Edits to a nanobody modelled against a Chitinophaga recombinase family protein

A helical arginine stood out at the target site, held between aromatic, polar and acidic side chains of the starting nanobody. The target was a recombinase family protein from Chitinophaga, possibly a single domain of it. Nothing here was measured: all structures and effects were predicted.

Target sequence: MKIADLYIRARCDDPARQKLMEQLQEKELEEYCIANNIKIRAKVIDNCSAGNFDRPGWSEYYDRLVSSTVWPDLILFTTWDRFTRNLENFLIVKSNLDRMQITAKAIKTNIFLEAAIRTWRSKEL

Starting nanobody: QVQLQESGGGLVQAGGSLRLSCKASGIDITRFYMTWYRQAPGKERELVALINKSGTTSTVDSVKGRFTISRDNVQNTVYLEMNNLKPEDTAVYYCNAFDESRGRDYWGQGTQVTVSS

Computed backbone of the complex, before any changes:
Amino acid sequence: MKIADLYIRARCDDPARQKLMEQLQEKELEEYCIANNIKIRAKVIDNCSAGNFDRPGWSEYYDRLVSSTVWPDLILFTTWDRFTRNLENFLIVKSNLDRMQITAKAIKTNIFLEAAIRTWRSKEL
Amino acid sequence: QVQLQESGGGLVQAGGSLRLSCKASGIDITRFYMTWYRQAPGKERELVALINKSGTTSTVDSVKGRFTISRDNVQNTVYLEMNNLKPEDTAVYYCNAFDESRGRDYWGQGTQVTVSS
């Protein structure tokens, strides 16, 4: 049985709306885990204000992962833009997590990632 | 230009039902968080229900089990189905489209819902 940590990030200046946005991400991730027989270990919530790209929850979480001897199998988020909007940053983070045998995965189709892969492949030509 | 046009409001007796519609133009509602807000006279505007980009929904506790948000992606329209209405549900109801990446809101003009006891 796989073990997962959930990463949840909503950016909004209306606290009530932000709470519902976070709750919906959590609900979708929990339903995915149940459907795939995945145990949830931890939930990391980044409460970013509008226009702020800081990820203090991720940074604190990542520091604990690096210093730990116990890791999840998965880090799950709803879409890749919750985690990163930059393909190069994504690849660096993925490489580091791969060394810890942690798979970062979006549970939904990610239009951002698909578009970035298409652009990346066209540049190899 | 973005336009959100609410309709379906009116006068209804307590225990009754109404269905609000929010027709959108100038945006694709599946790329936005779509939200219903309401504002009673003399009170601050409050959130009622939200549907995210993938169609998953949530409502605030005060209307849970009575109100349902939904959408029709072909008609580019968001709905609020209101059942078992109470006098405290009396308010102007506003449709909102929220672009999270830009921090931008778009608002409709509102539709009046009046629940008589």
């Amino acid at each position: 049985m796989k073990i997962a940590d959930l990463y949840i990030r909503a950016r909004c200046d209306d606290p009530a709306r932000q709470k519902l946005m976070e709750q919906l991400q959590e609900k979708e991730l929990e339903e995915y885990c149940i459907a795939n027989n995945i145990k949830i270990r931890a939930k990391v919530i980044d409460n970013c204000s509008a226009g702020n790209f800081d990820r203090p929850g991720w940074s604190e979480y990542y520091d604990r992962l690096v210093s730990s001897t116990v890791w999840p199998d998965l880090i799950l988020f709803t879409t890749w833009d919750r985690f990163t909007r930059n393909l190069e940053n994504f690849l660096i983070v993925k490489s580091n997590l791969d060394r810890m045998q942690i798979t970062a995965k979006a549970i939904k189709t990610n239009i951002f990632l698909e578009a970035a892969i298409r652009t990346w492949r066209s540049k190899e030509l | 230009q973005v336009q959100l046009q609410e309709s379906g409001g009116g006068l209804v007796q307590a225990g009754g039902s109404l269905r609000l519609s929010c027709k959108a133009s100038g945006i694709d509602i599946t790329r936005f968080y779509m939200t219903w807000y309401r504002q009673a006279p003399g009170k601050e505007r409050e959130l009622v229900a939200l549907i995210n980009k993938s169609g998953t929904t949530s409502t605030v506790d005060s209307v849970k089990g009575r109100f349902t948000i939904s959408r029709d992606n072909v008609q580019n329209t968001v709905y609020l189905e209101m059942n078992n209405l109470k006098p405290e549900d009396t308010a102007v109801y506003y449709c909102n489209a929220f672009d999270e990446s830009r921090g931008r809101d778009y608002w409709g003009q509102g539709t009046q819902v009046t629940v008589s006891s």

Numbering runs sequentially along each chain, without an antibody scheme. Target residues are marked as such, and all others belong to the nanobody. The parent sequence is the best design at each point, and it changed only where stated.

1. The N52L/S101D variant looked, in prediction, like a far worse binder than the parent sequence. In CDR2, N52 had rested on target L24 and hydrogen-bonded to target E28, while the backbone of S101 in CDR3 had bonded to target R11. The variant could not be placed reliably, so no new contacts could explain the result.

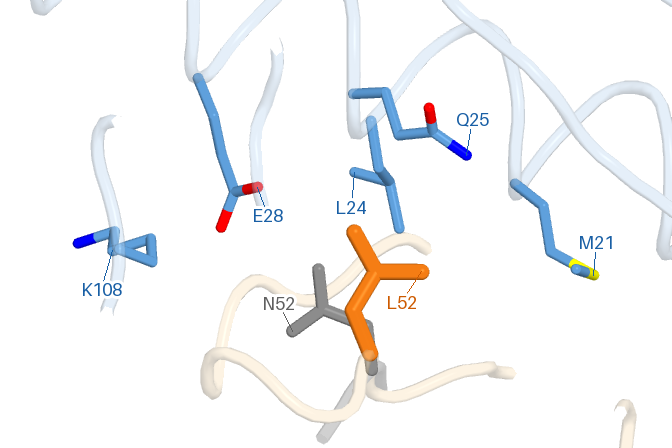
N52L near target M21, L24, Q25 and E28, with the old side chain gray, the new one orange and target residues blue. In every panel, a dashed line is a polar contact in that particular model; the discussion ignores those that don't recur across predictions.

2. For T56Y/F98D, predicted binding was much weaker than for the parent sequence. In CDR2, Y56 reached target E31, giving up the threonine's hydrogen bond to target E28 and its contact with target L24. In CDR3, D98 paired with target R17 but lost the phenylalanine's packing against target C12, R17 and M21, which the salt bridge may not have repaid.

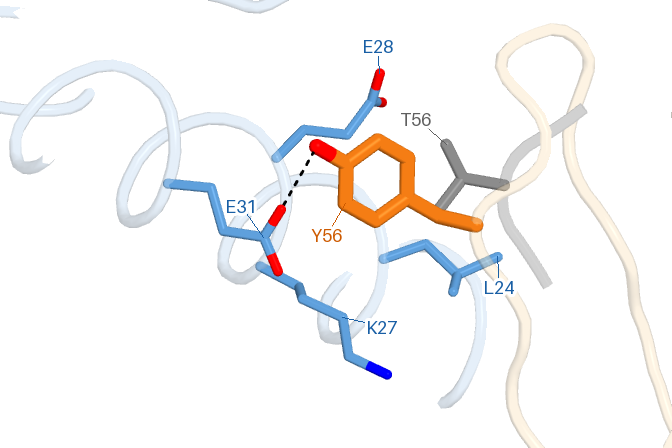
T56Y beside target L24, K27, E28 and E31.

3. Given N52L, T56Y and S101D, the variant was expected to fall far short of the parent sequence. L52 lay against target L24 and Q25 but could not hydrogen-bond to target E28. Y56 bonded to target E31, and D101 formed a salt bridge with target R85. Elsewhere, F98 left target M21, and R31 in CDR1 approached the like-charged target R85.

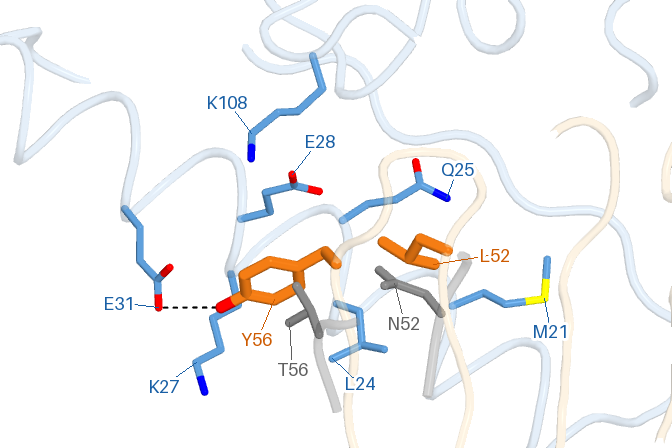
T56Y and N52L near target M21, L24, Q25, E28 and E31.

4. The T56Y/S101D variant looked like a better binder in the model and became the parent sequence. Y56 lay along the helix over target L24, K27, E28 and E31, bonding to the last. D101 exchanged a backbone bond to target R11 for a salt bridge with target R85, despite nearby target D81. Only N52L separated this variant from variant 3, so leucine was costly in this background.

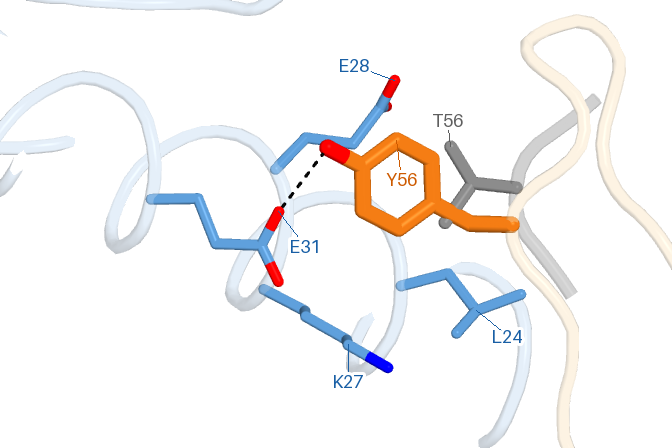
T56Y with target L24, K27, E28 and E31.

5. With T57A and F98Y, computed binding was about the same as for the parent sequence. Position 57 in CDR2 only grazed target L24 with either side chain. Y98 preserved the ring's packing on target C12, R17 and M21 and added a hydrogen bond to the backbone of target R11, with no evident net gain.

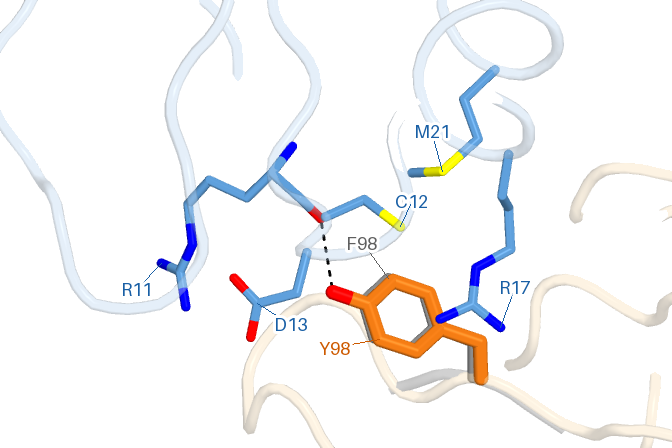
F98Y among target R11, C12, R17 and M21.

6. Given T57S and F98D, the variant was expected to bind far less well than the parent sequence. S57 remained peripheral. D98 paired with target R17, but lost target C12 and M21 and sat near the like-charged target D13. The nanobody shifted, drawing L50 off target L20 and Y56 off target L24, so lost hydrophobic packing was a plausible cause.

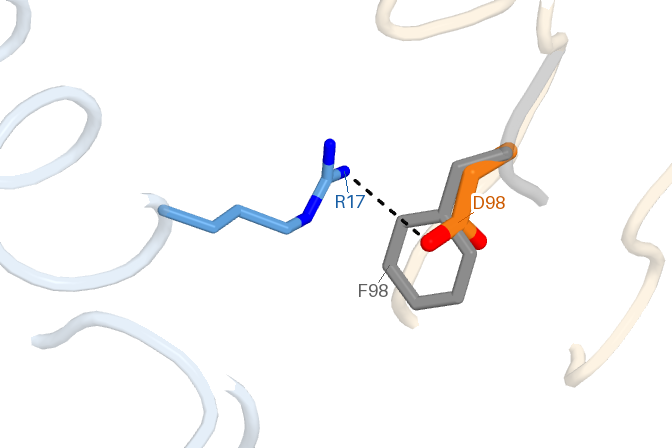
F98D near target R17, with the old nanobody laid onto the new pose.

7. The F98V/D101N variant was modelled as a much poorer binder than the parent sequence. The smaller V98 retained target R17 and M21 but no longer reached target C12. Neutral N101 replaced the salt bridge to target R85 with hydrogen bonds to target D81, R82 and R85. Either loss could have contributed.

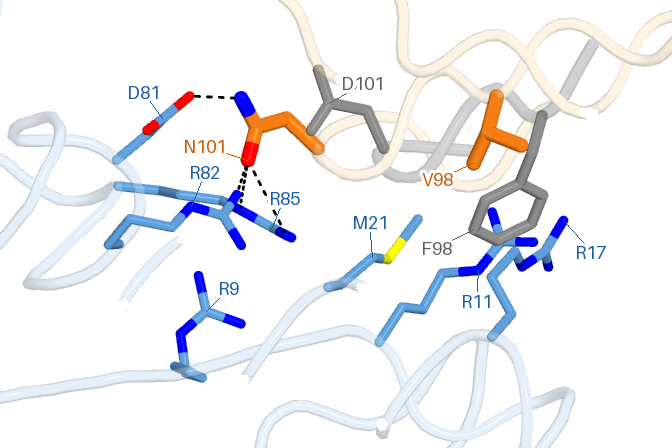
D101N and F98V near target R17, M21, D81, R82 and R85.

8. Predicted binding with T57P, F98Y and D101P roughly matched that of the parent sequence. P57 stayed marginal, and Y98 behaved as in variant 5. P101 gave up the salt bridge to target R85, but escaped target D81 and made a backbone bond to target R11. The charge at 101 thus appeared dispensable in this combination.

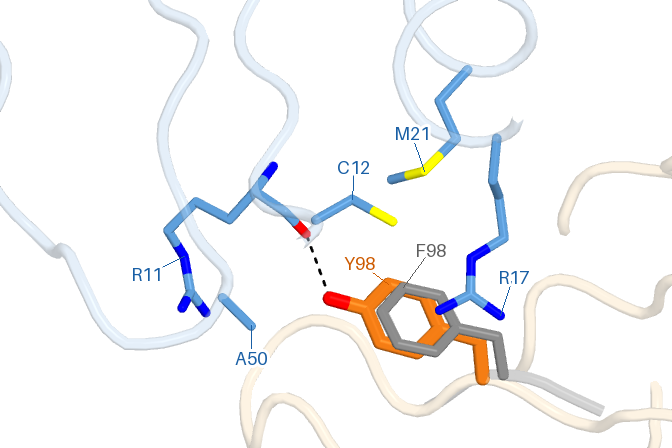
F98Y with target R11, C12, R17 and M21.

9. Given N52T, S54R and Y56Q, all in CDR2, the variant was expected to equal the parent sequence, approximately. T52 largely withdrew from target L24. R54 traded hydrogen bonds to target E28 and K108 for a salt bridge with the former and packing on target T79 and K108. Q56 lost target K27 and E31 but bonded to target E28. Gains and losses may have cancelled.

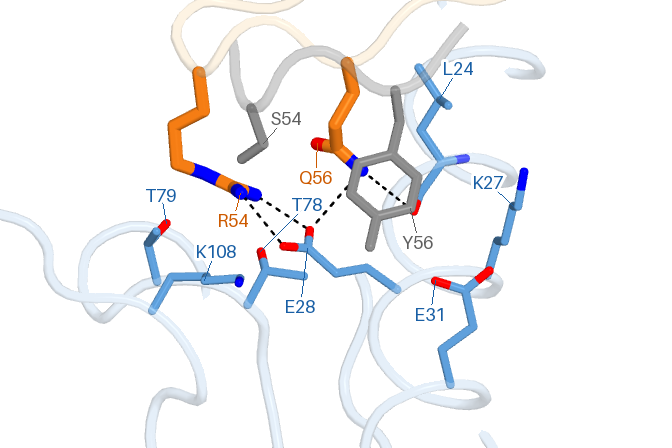
Y56Q and S54R near target L24, E28, E31, T79 and K108.

10. The N52L/T57S/F98D variant emerged as a better predicted binder and became the parent sequence. In a shifted pose, L52 packed on target M21 and Q25 as well as L24, while S57 stayed peripheral. D98 exchanged aromatic packing for a salt bridge with target R11, and Y33 in CDR1 gained hydrogen bonds to target D81 and R82. Only N52L distinguished this from variant 6, so the leucine that had hurt in variant 3 helped here. Perhaps it covered target M21 once the ring at 98 was gone.

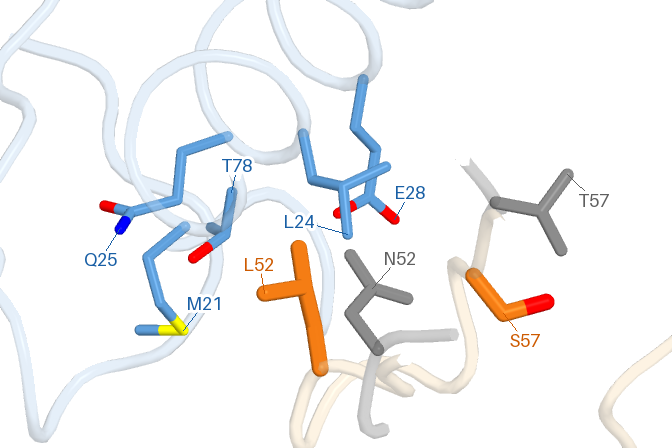
N52L and T57S near target M21, L24, Q25 and E28.

11. With S58G and R104I, computed binding was tighter again, and both edits passed into the parent sequence. In CDR2, S58 had rested on target L24, whereas G58 only brushed target L20 and L24. Position 104 in CDR3 made no stable contact before or after. E100 gained packing on target M21, but the contacts offered no clear explanation.

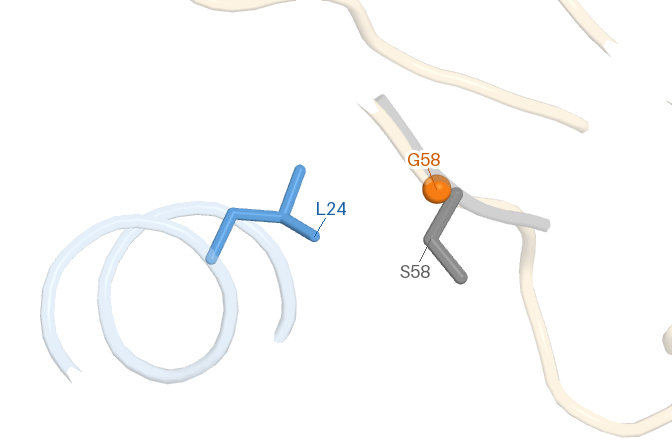
S58G beside target L24.

12. Given S54D and E100V, the variant was expected to fall well below the parent sequence. D54 replaced a hydrogen bond to target E28 with an acid facing that acid. In CDR3, E100 had formed salt bridges with target R17 and R82, packed on target M21 and bonded to target R11, whereas V100 merely lay against target R11. Both edits plausibly spoiled the charge match.

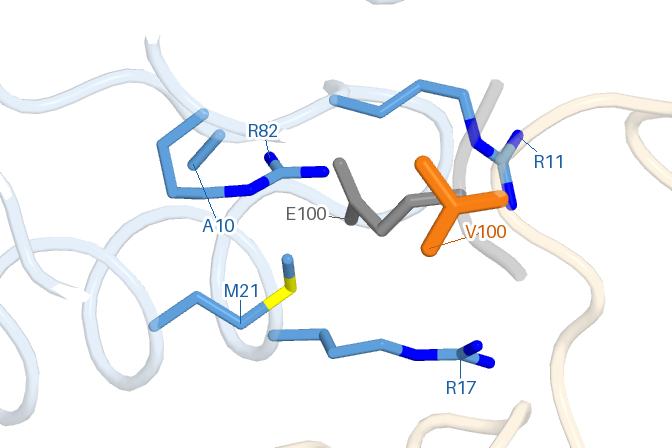
E100V among target R11, R17, M21 and R82.

13. The Y33A/Y56F/S57Y variant looked like a worse binder than the parent sequence in the model. A33 kept target M21 but lost the tyrosine's packing and hydrogen bonds at target D81 and R82. F56 retained the helix contacts but lacked the hydroxyl that bonded to target E31. Even tyrosine at 57 hardly reached target L24. The lost polar contacts were the likelier cause.

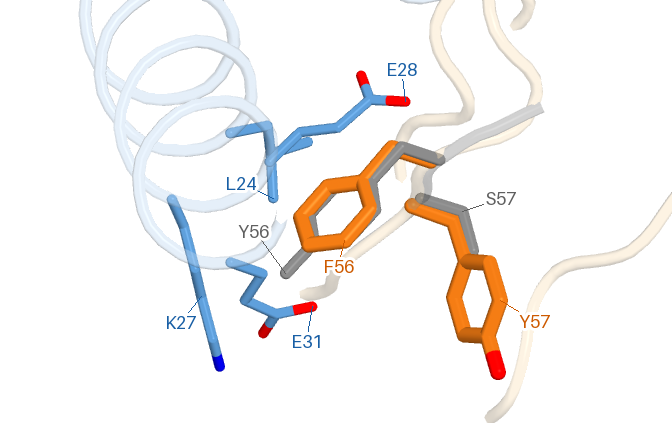
Y56F and S57Y near target L24, K27, E28 and E31.

14. For Y56L/T59I/R102Q, predicted binding was far weaker than for the parent sequence. L56 covered target L24 and E28 but not K27 or E31. Position 59 in CDR2 remained at the fringe of target L20. In CDR3, Q102 removed both the arginine's packing on target R85 and its repulsion. L50 also left target L24, so thinner coverage of the helix may have mattered.

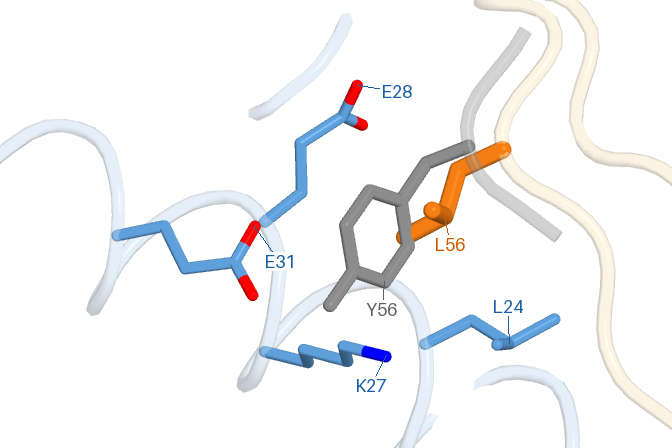
Y56L with target L24, K27, E28 and E31.

15. Given L52N and G58D, the variant was expected to trail the parent sequence by a wide margin. N52 bonded to target E28 but surrendered the leucine's packing on target M21, L24 and Q25. D58 placed a charge near target L20 and L24, and L50 lost both. This agreed with a preference for leucine alongside D98, although D58 may have shared the blame.

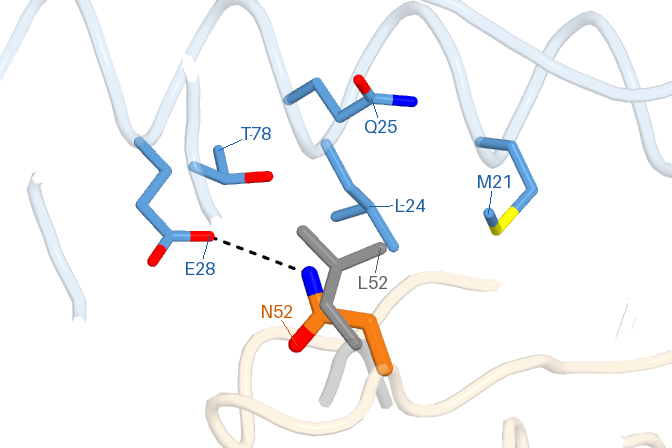
L52N near target M21, L24, Q25 and E28.

16. The E100D/D101L variant looked neither better nor worse than the parent sequence in prediction. The shorter D100 lost target M21 but kept the salt bridges to target R17 and R82 and added one to target R11. L101 lay against target D81, giving up salt bridges to target R9, R82 and R85 along with the repulsion from target D81. The retained acid at 100 may have sufficed.

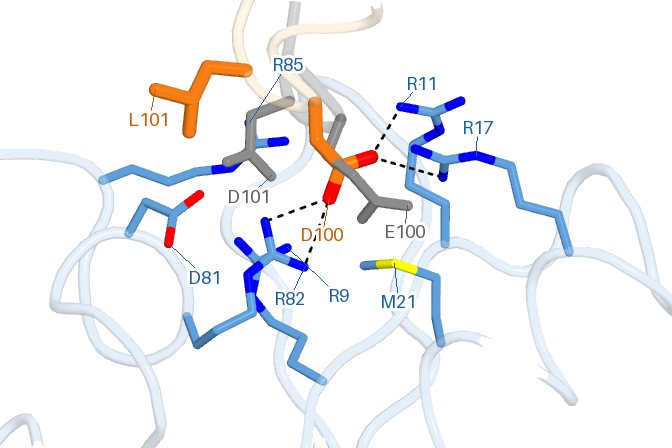
E100D and D101L among target R9, R11, R17, D81, R82 and R85.

The best design overall was variant 11, carrying N52L, Y56 in place of threonine, T57S, S58G, F98D, S101D and R104I. It was predicted to bind far better than the starting nanobody, through a confidently modelled interface.

Final sequence: QVQLQESGGGLVQAGGSLRLSCKASGIDITRFYMTWYRQAPGKERELVALILKSGYSGTVDSVKGRFTISRDNVQNTVYLEMNNLKPEDTAVYYCNADDEDRGIDYWGQGTQVTVSS

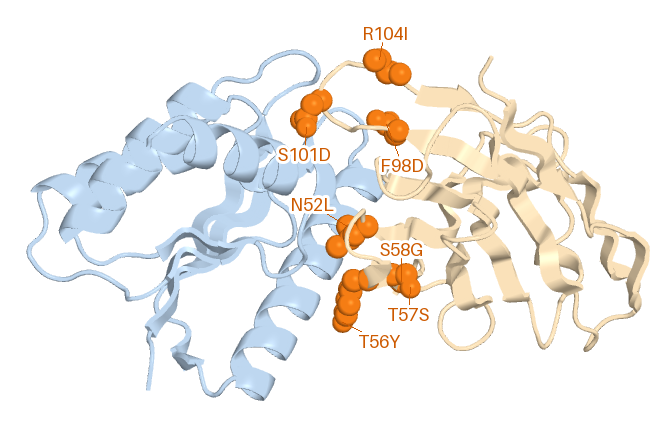
The final complex, with the target pale blue, the nanobody pale orange and side chains that differ from the start as orange spheres.

The predictions favored hydrophobic cover for target L20, M21 and L24, supplied by framework L47 and by L50 and L52 in CDR2. Around this patch they favored side chains able to pack and hydrogen-bond: Y56 toward target E31, Y33 toward target D81 and R82, and S54 toward target E28. The arginine cluster suited an acidic CDR3, with D98 facing target R11 and an acid at 100 between target R17 and R82. D101 added salt bridges but was replaceable in some combinations, and position 57 tolerated varied residues.

Positions 52 and 98 were best chosen together, since L52 and D98 were favored as a pair and fared badly apart. Other changes to avoid, though seen only alongside further edits, were an acid at 54 or 58, valine at 98 or 100, leucine at 56 and alanine at 33.